Single replacements in an antibody Fv directed at an aphid SUMO-like protein

The starting design was an antibody Fv modelled against small ubiquitin-related modifier 2-like isoform X1 of Aphis gossypii. It sat across a surface of loops, strands and a short helix, mostly by way of its heavy chain.

Target: MVENRGDAYERIKLLVRDREHTSIKFKIRKNTLLKKLMNAYCVRTGMDMATTRFRYDGNMLNENDTPYTTNMGEGDVIEVFQAQIGG

Starting design: VH: EVQLVESGGGLVQPGGSLRLSCVASGLIVSTYLMSWVRQAPGKGLEWVSAIKGLSGKTYYSDSVKGRFTISRDSSMNTLYLQMDSLRVEDTAVYFCARDSMGPLRGGGPRAIFIDYWGQGTLVTVSS VL: QSVVTQPPSVSAAPGQKVTISCSGGSFFGSGVPVSWYQQLPGTAPKLLIYDNSKRASGIPDRFSGSKSGTSATLDITGLQTGDEADYYCGTLDYSLNRTVFGGGTKLTVL

Backbone model:
Amino acid sequence: MVENRGDAYERIKLLVRDREHTSIKFKIRKNTLLKKLMNAYCVRTGMDMATTRFRYDGNMLNENDTPYTTNMGEGDVIEVFQAQIGG
Amino acid sequence: EVQLVESGGGLVQPGGSLRLSCVASGLIVSTYLMSWVRQAPGKGLEWVSAIKGLSGKTYYSDSVKGRFTISRDSSMNTLYLQMDSLRVEDTAVYFCARDSMGPLRGGGPRAIFIDYWGQGTLVTVSS
Amino acid sequence: QSVVTQPPSVSAAPGQKVTISCSGGSFFGSGVPVSWYQQLPGTAPKLLIYDNSKRASGIPDRFSGSKSGTSATLDITGLQTGDEADYYCGTLDYSLNRTVFGGGTKLTVL
Repeated sequence: MVENRGDAYERIKLLVRDREHTSIKFKIRKNTLLKKLMNAYCVRTGMDMATTRFRYDGNMLNENDTPYTTNMGEGDVIEVFQAQIGG
Repeated sequence: EVQLVESGGGLVQPGGSLRLSCVASGLIVSTYLMSWVRQAPGKGLEWVSAIKGLSGKTYYSDSVKGRFTISRDSSMNTLYLQMDSLRVEDTAVYFCARDSMGPLRGGGPRAIFIDYWGQGTLVTVSS
Repeated sequence: QSVVTQPPSVSAAPGQKVTISCSGGSFFGSGVPVSWYQQLPGTAPKLLIYDNSKRASGIPDRFSGSKSGTSATLDITGLQTGDEADYYCGTLDYSLNRTVFGGGTKLTVL
């Protein structure tokens, strides 16, 4: 059965939006580890990966998630913010 | 604490309309996956509709598609269900709900489940 | 008309154990996680179990869940009269982007 392999190669557009409402678009395959998107976002924006957090539909994302494992689809929005260190 | 409070239910004739509201506290409705679930008298739970957080994409059961519209108002922190062309089989208690995602799994989809429910509002469609 | 099947009722005496099953044929065989909900008479449902076996906050350990193949179970031990309720299993159907509930099981504590 090859439906999952075809689904895994499907590219979708995701928006990463900060609290100031600035969005950056990423096109990635559904089987791509979100670590790649998170790293690319941090490099592009200068944010520190260690203190940056990503959230989808109110749920914290892990670097080992994929769009597939989190049920993301075309045009979905990922929220990004800085974790407060020390509290 | 999270609270979801539904209102807007009532008695309406077939073909009529109602708008249900769900006012939330302890969460921001526009950032979560939010759902409506209904329960006809003496029957089980039936999912009706959902709206994704920031993207606002909407989903409907086949039984209500084209007749019901889910929406929200961020300024009022409120989820809505506009119900048009109501039918007798739409008679139910309607619950507002927040969906949540479980922890990372080894390769499979994360669980998606309802972790908060409102108390419901009764809609009766009768001649 | 649910594709997810539960027995319509189960019963046992206080202190006993019951097992409530939830099966979905090929639907559950895809590795999709199951959740369980309790609905006390006249109230809204509440989450008991998510991700097959994880208890929601505040749920005592006499409630436990498991999933094997195309079937999931909710075990309730040390039954109390306050456990008399309807119990639903549920999950997201990722292919249709919709939540599917089982038909529900009425638990009577005799």

Numbering runs sequentially along each chain, without an antibody scheme. Structures were computed, and binding changes came from a structure prediction model's assessment of each interface, not from measurement.

Heavy-chain CDR-H1 lay against target Asp57 and Gly58, while CDR-H2 faced the acidic surface around target Asp76. CDR-H3 covered target residues from Tyr56 to Thr70, and light-chain CDR-L3 met target Asn71. Each variant was made from, and compared with, the best design so far, termed the baseline.

Light-chain Gly31Leu altered a CDR-L1 glycine that had no consistent target contact. Predicted binding was stronger, and this variant became the baseline. The leucine only grazed target Glu3, which hardly explained the gain, although replacing a flexible glycine may have steadied the loop.

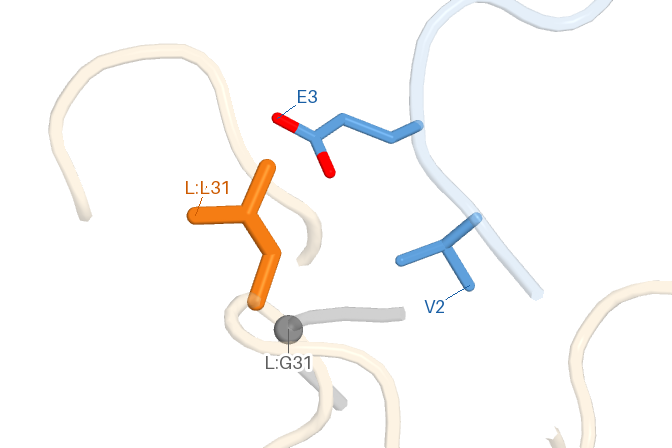
Light-chain Gly31Leu, with the old residue in gray, the new side chain in orange, and target Val2 and Glu3 in blue. These views use one predicted model apiece and draw its polar contacts as dashes; the description keeps to bonds found in a majority of the models.

Heavy-chain Leu104Phe enlarged a CDR-H3 residue resting on target Asn62, Asn64 and Asp65. The variant ranked about the same and was not kept. Phenylalanine covered the same residues, while heavy-chain Pro109 lost contact with target Tyr68. This polar patch apparently offered a ring no advantage.

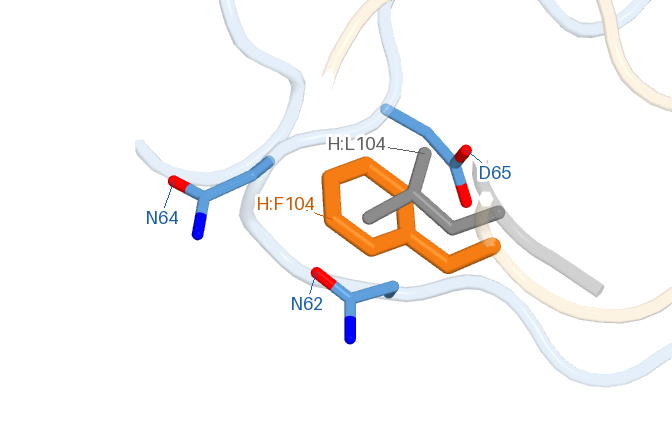
Heavy-chain Leu104Phe with target Asn62, Asn64 and Asp65.

Light-chain Ser30Asp put a negative charge in CDR-L1, where serine made no lasting contact with the target. Predicted binding was essentially unchanged, and the baseline stood. Aspartate found no steady partner either.

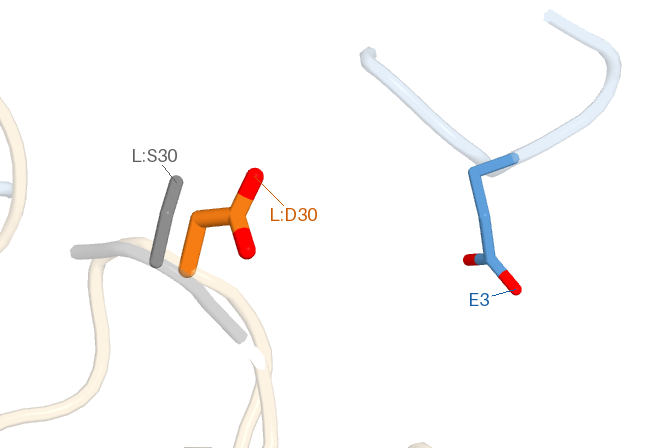
Light-chain Ser30Asp with target Glu3.

Heavy-chain Tyr32Phe removed the hydroxyl from a CDR-H1 ring lying against target Gly58. The variant ranked about level with the baseline and was set aside. Phenylalanine preserved the contact, suggesting that the hydroxyl contributed little.

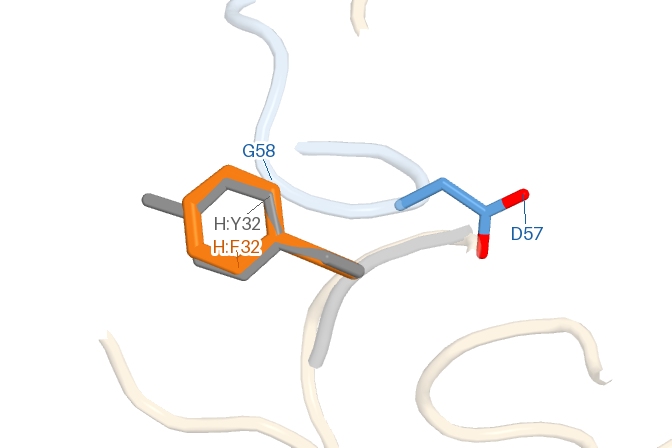
Heavy-chain Tyr32Phe with target Asp57 and Gly58.

Light-chain Ser30His revisited the CDR-L1 serine that lacked a target partner. The ranking hardly moved, so serine stayed. Like aspartate, histidine formed no persistent contact, consistent with a position outside the interface.

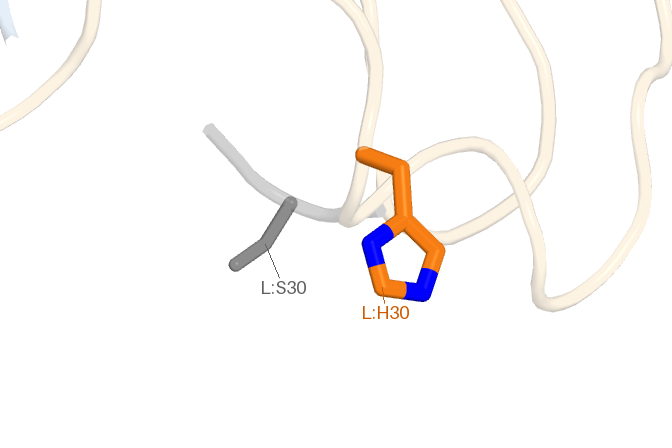
Light-chain Ser30His, with the old binder overlaid on the new pose and no target residue near enough to draw.

Light-chain Tyr94Arg replaced a CDR-L3 ring that leaned on target Asn71. This variant was predicted to bind more tightly and became the baseline, carrying light-chain Leu31 with it. Arginine kept the Asn71 contact, lay along target Tyr68 and hydrogen-bonded to that residue's backbone, while heavy-chain Pro109 lost its contact with Tyr68. The gain probably came from a long side chain able both to pack and to donate a hydrogen bond at its tip.

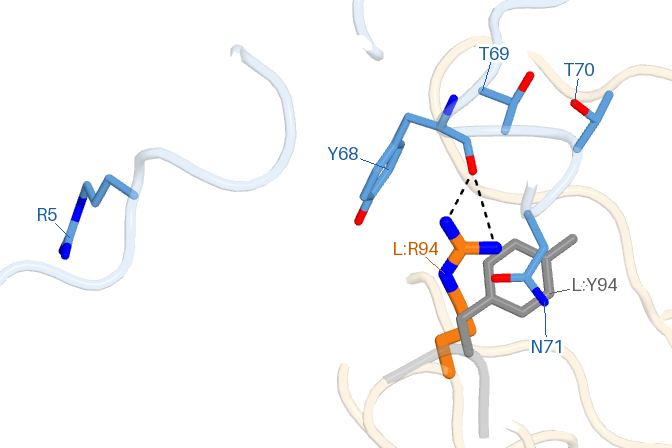
Light-chain Tyr94Arg with target Arg5, Tyr68, Thr69, Thr70 and Asn71.

Heavy-chain Ser100Gln lengthened a CDR-H3 side chain that hydrogen-bonded to target Asn59. Predicted binding was weaker, and the replacement was dropped. Glutamine merely brushed Asn59, and packing was lost between heavy-chain Leu33 and target Asp57 and between light-chain Arg94 and target Asn71. Although polar, glutamine was probably too long to reproduce serine's bond.

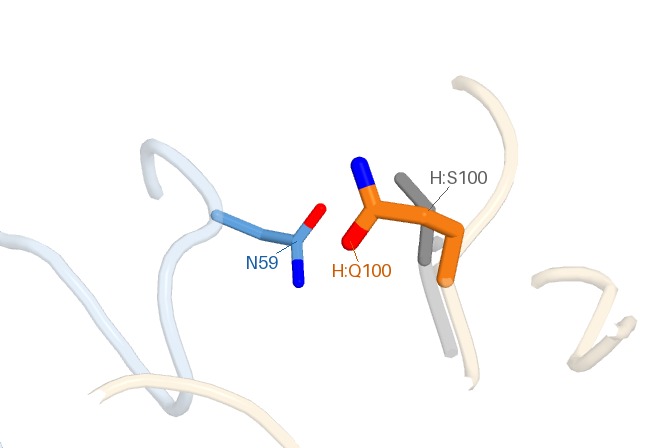
Heavy-chain Ser100Gln with target Asn59.

Heavy-chain Gly108Arg added a large, charged side chain where CDR-H3 skimmed target Thr69. The variant ranked much like the baseline, which was retained. Arginine's contact with Thr69 remained marginal, and heavy-chain Pro109 regained its packing against target Tyr68 without evident benefit.

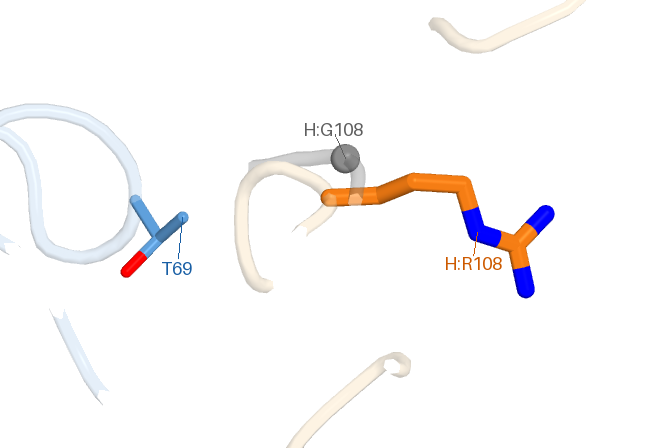
Heavy-chain Gly108Arg with target Thr69.

Heavy-chain Ser100Asp exchanged the hydroxyl bonded to target Asn59 for a carboxylate. It ranked lower and was discarded. Aspartate scarcely met Asn59, heavy-chain Met101 lost its backbone hydrogen bond to that residue, and heavy-chain Leu33 came off target Asp57. Together with the glutamine result, this suggested that a small hydroxyl helped seat the loop.

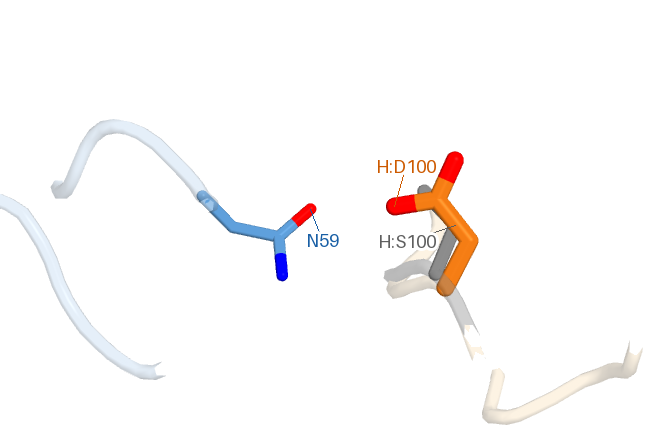
Heavy-chain Ser100Asp with target Asn59.

Heavy-chain Ser55Asn changed a CDR-H2 residue hydrogen-bonded to target Asp76. Predicted binding stayed similar, and serine was kept. Asparagine bonded instead to the backbone of target Gly75. Heavy-chain Lys52 gained a salt bridge to target Asp57 and packing against Asp76, but lost its bond to the backbone of target Asn71. Heavy-chain Gly53 also lost its bond to Asp57, and light-chain Arg94 its packing against Asn71. Gains and losses appeared to cancel.

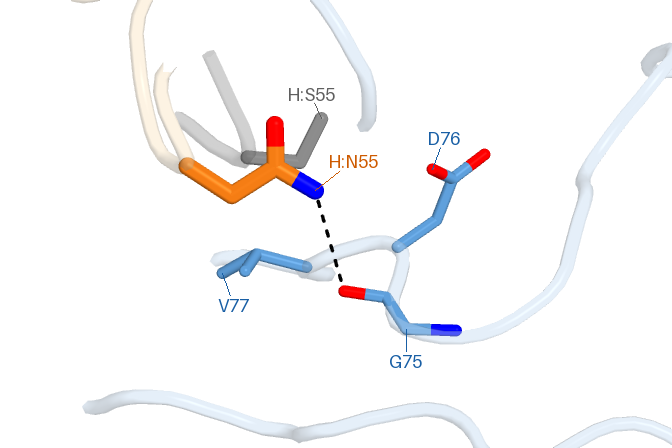
Heavy-chain Ser55Asn with target Gly75, Asp76 and Val77.

Heavy-chain Leu54Trp introduced an indole ring where CDR-H2 rested on the target strand residues Val77 and Glu79. The variant ranked far worse and was not pursued. It could not be placed reliably on the target, so its contacts were unknown. Tryptophan may have been too bulky for the space that leucine occupied.

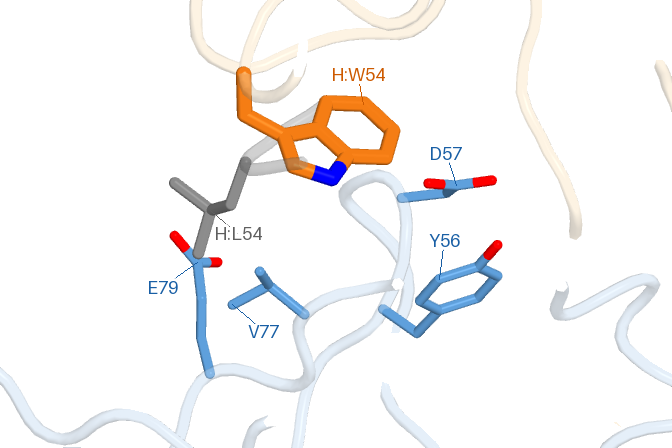
Heavy-chain Leu54Trp with target Tyr56, Asp57, Val77 and Glu79.

Heavy-chain Gly53Arg gave a side chain to the neighboring glycine, whose backbone hydrogen-bonded to target Asp57. Predicted binding was much weaker, leaving the baseline in place. Arginine kept that bond, packed against target Asp57 and Glu79, and formed a salt bridge with Glu79. However, heavy-chain Ser100 lost its bond to target Asn59, and heavy-chain Leu33 and light-chain Arg94 lost their packing against target Asp57 and Asn71, respectively. Making room for arginine probably disturbed the wider interface more than a salt bridge could repay.

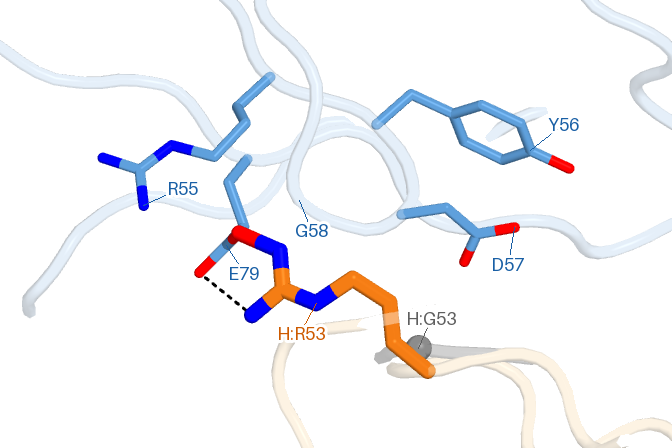
Heavy-chain Gly53Arg with target Arg55, Tyr56, Asp57, Gly58 and Glu79.

Heavy-chain Thr31Tyr altered a CDR-H1 residue joined to target Gly58 by a hydrogen bond between backbones. It ranked about equally and was not adopted. Tyrosine made the same bond, as might be expected of an interaction involving no side-chain atoms.

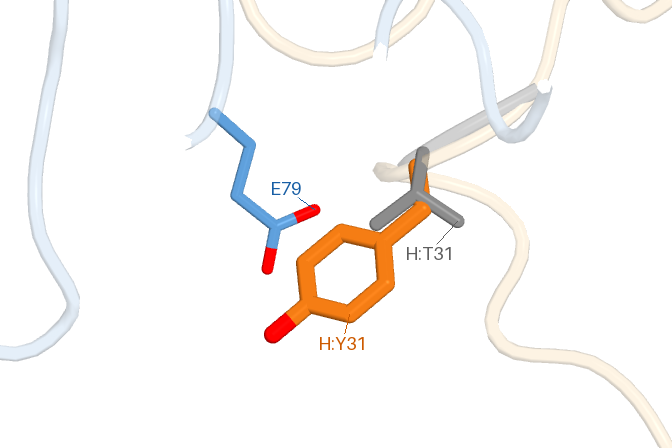
Heavy-chain Thr31Tyr with target Glu79.

Heavy-chain Gly108Ser placed a small polar group at the glycine that lightly touched target Thr69. Predicted binding changed little, and glycine remained. As with arginine, contact with Thr69 was slight and heavy-chain Pro109 returned to target Tyr68. The position seemed indifferent to side-chain size.

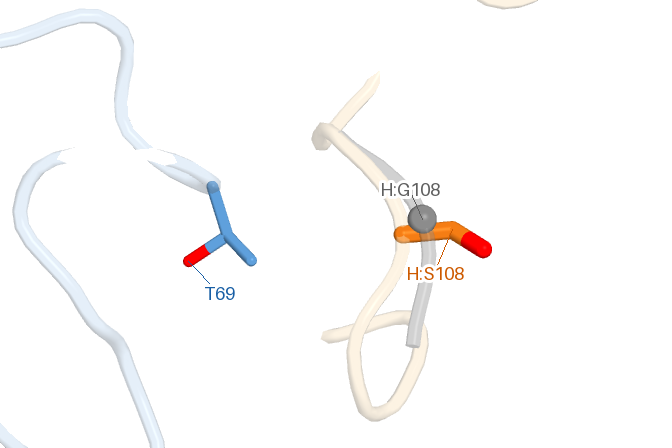
Heavy-chain Gly108Ser with target Thr69.

Heavy-chain Arg110Gln neutralized a CDR-H3 residue that formed a salt bridge with target Asp65 and a backbone-to-backbone hydrogen bond with target Thr69. The variant was predicted to bind far more weakly and was dropped. No dependable pose emerged, but glutamine cannot form a salt bridge, making the lost charge pair a plausible cause.

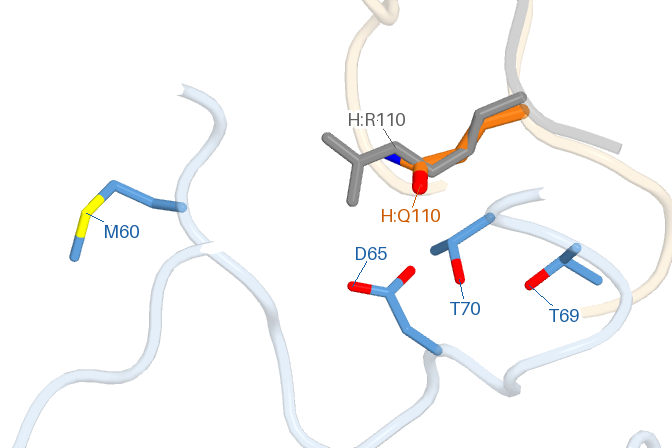
Heavy-chain Arg110Gln with target Met60, Asp65, Thr69 and Thr70.

Heavy-chain Met101His replaced a CDR-H3 methionine nestled against target Tyr56, Asn59 and Thr70, with its backbone bonded to Asn59. It ranked far lower, so methionine stayed. Histidine retained everything except the Thr70 contact. A rigid, polar ring probably filled this site less well than a flexible, nonpolar chain, although the contact change alone seemed small for so large a fall.

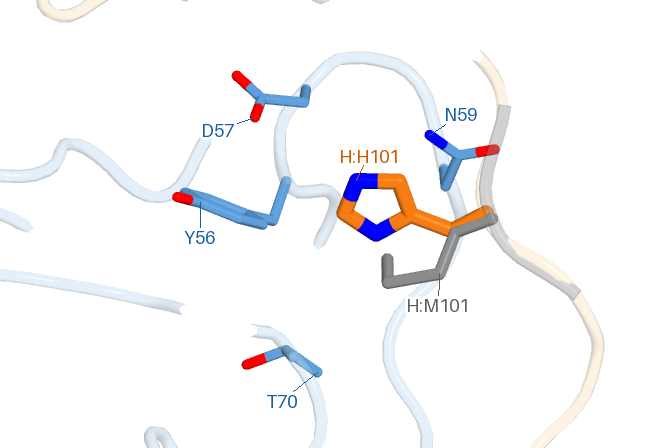
Heavy-chain Met101His with target Tyr56, Asp57, Asn59 and Thr70.

Heavy-chain Lys57Thr shortened a CDR-H2 residue that made a salt bridge with target Asp76 and a hydrogen bond to the backbone of target Glu74. Predicted binding was weaker, and lysine was retained. Threonine made neither interaction and only just reached Asp76. Packing of heavy-chain Leu33 on target Asp57 and light-chain Arg94 on target Asn71 also disappeared. This acidic loop likely favored lysine's length and charge.

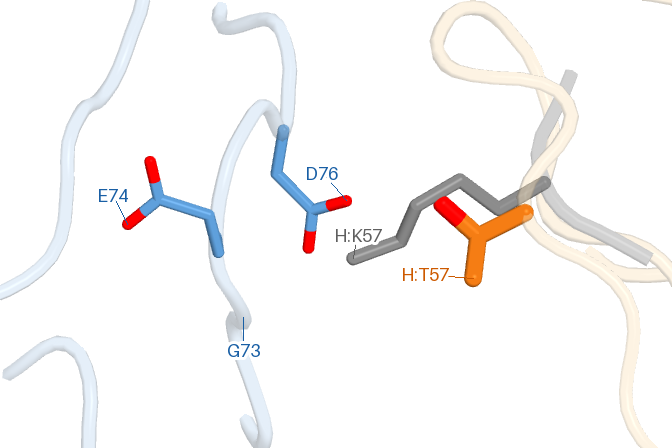
Heavy-chain Lys57Thr with target Gly73, Glu74 and Asp76.

Heavy-chain Arg110His substituted an imidazole for the arginine side chain paired with target Asp65, at the position whose backbone bonded to target Thr69. The variant ranked much worse and was not kept. Histidine preserved the backbone bond and packed against target Thr69 and Thr70, but offered Asp65 only a hydrogen bond. Since histidine is shorter and mostly neutral, both replacements here pointed to a need for a positive charge with long reach.

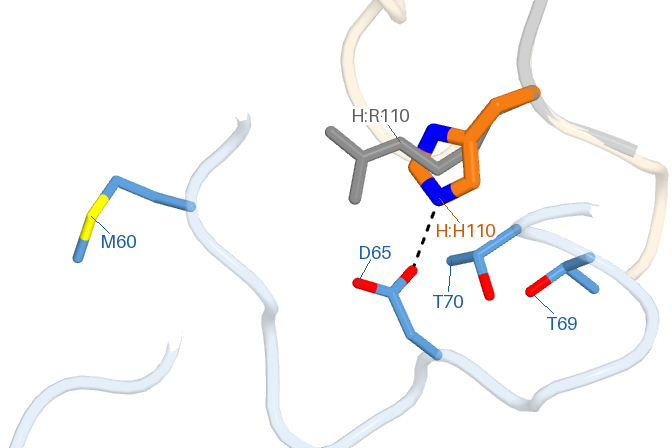
Heavy-chain Arg110His with target Met60, Asp65, Thr69 and Thr70.

The best design overall combined light-chain Gly31Leu and Tyr94Arg with the original heavy chain. It ranked far higher than the starting design, and its interface was predicted with moderate confidence.

Final design: VH: EVQLVESGGGLVQPGGSLRLSCVASGLIVSTYLMSWVRQAPGKGLEWVSAIKGLSGKTYYSDSVKGRFTISRDSSMNTLYLQMDSLRVEDTAVYFCARDSMGPLRGGGPRAIFIDYWGQGTLVTVSS VL: QSVVTQPPSVSAAPGQKVTISCSGGSFFGSLVPVSWYQQLPGTAPKLLIYDNSKRASGIPDRFSGSKSGTSATLDITGLQTGDEADYYCGTLDRSLNRTVFGGGTKLTVL

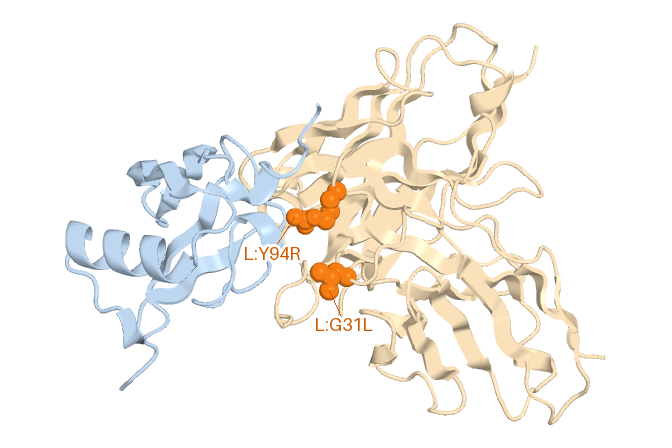
The final complex, with the target in pale blue, the binder in pale orange and side chains differing from the start as orange spheres.

Taken together, the predictions favored long, positively charged side chains opposite the target's aspartates: heavy-chain Arg110 at Asp65 and heavy-chain Lys57 at Asp76, which also paired with the untested heavy-chain Lys52. Around target Tyr56 to Asn59 and the adjacent strand, they favored a close heavy-chain fit, with glycine at 53, a medium aliphatic residue at 54, a small hydroxyl at 100 and a flexible nonpolar chain at 101. In the light chain, they preferred arginine at 94, reaching the backbone of target Tyr68, and, for less clear reasons, leucine at 31. Heavy-chain positions 31, 32, 55, 104 and 108 and light-chain position 30 tolerated the replacements tried without gain. The changes to avoid, by these predictions, were adding bulk at heavy-chain 53 or 54, disturbing heavy-chain Ser100 or Met101, and giving up the salt bridges of heavy-chain Lys57 or Arg110.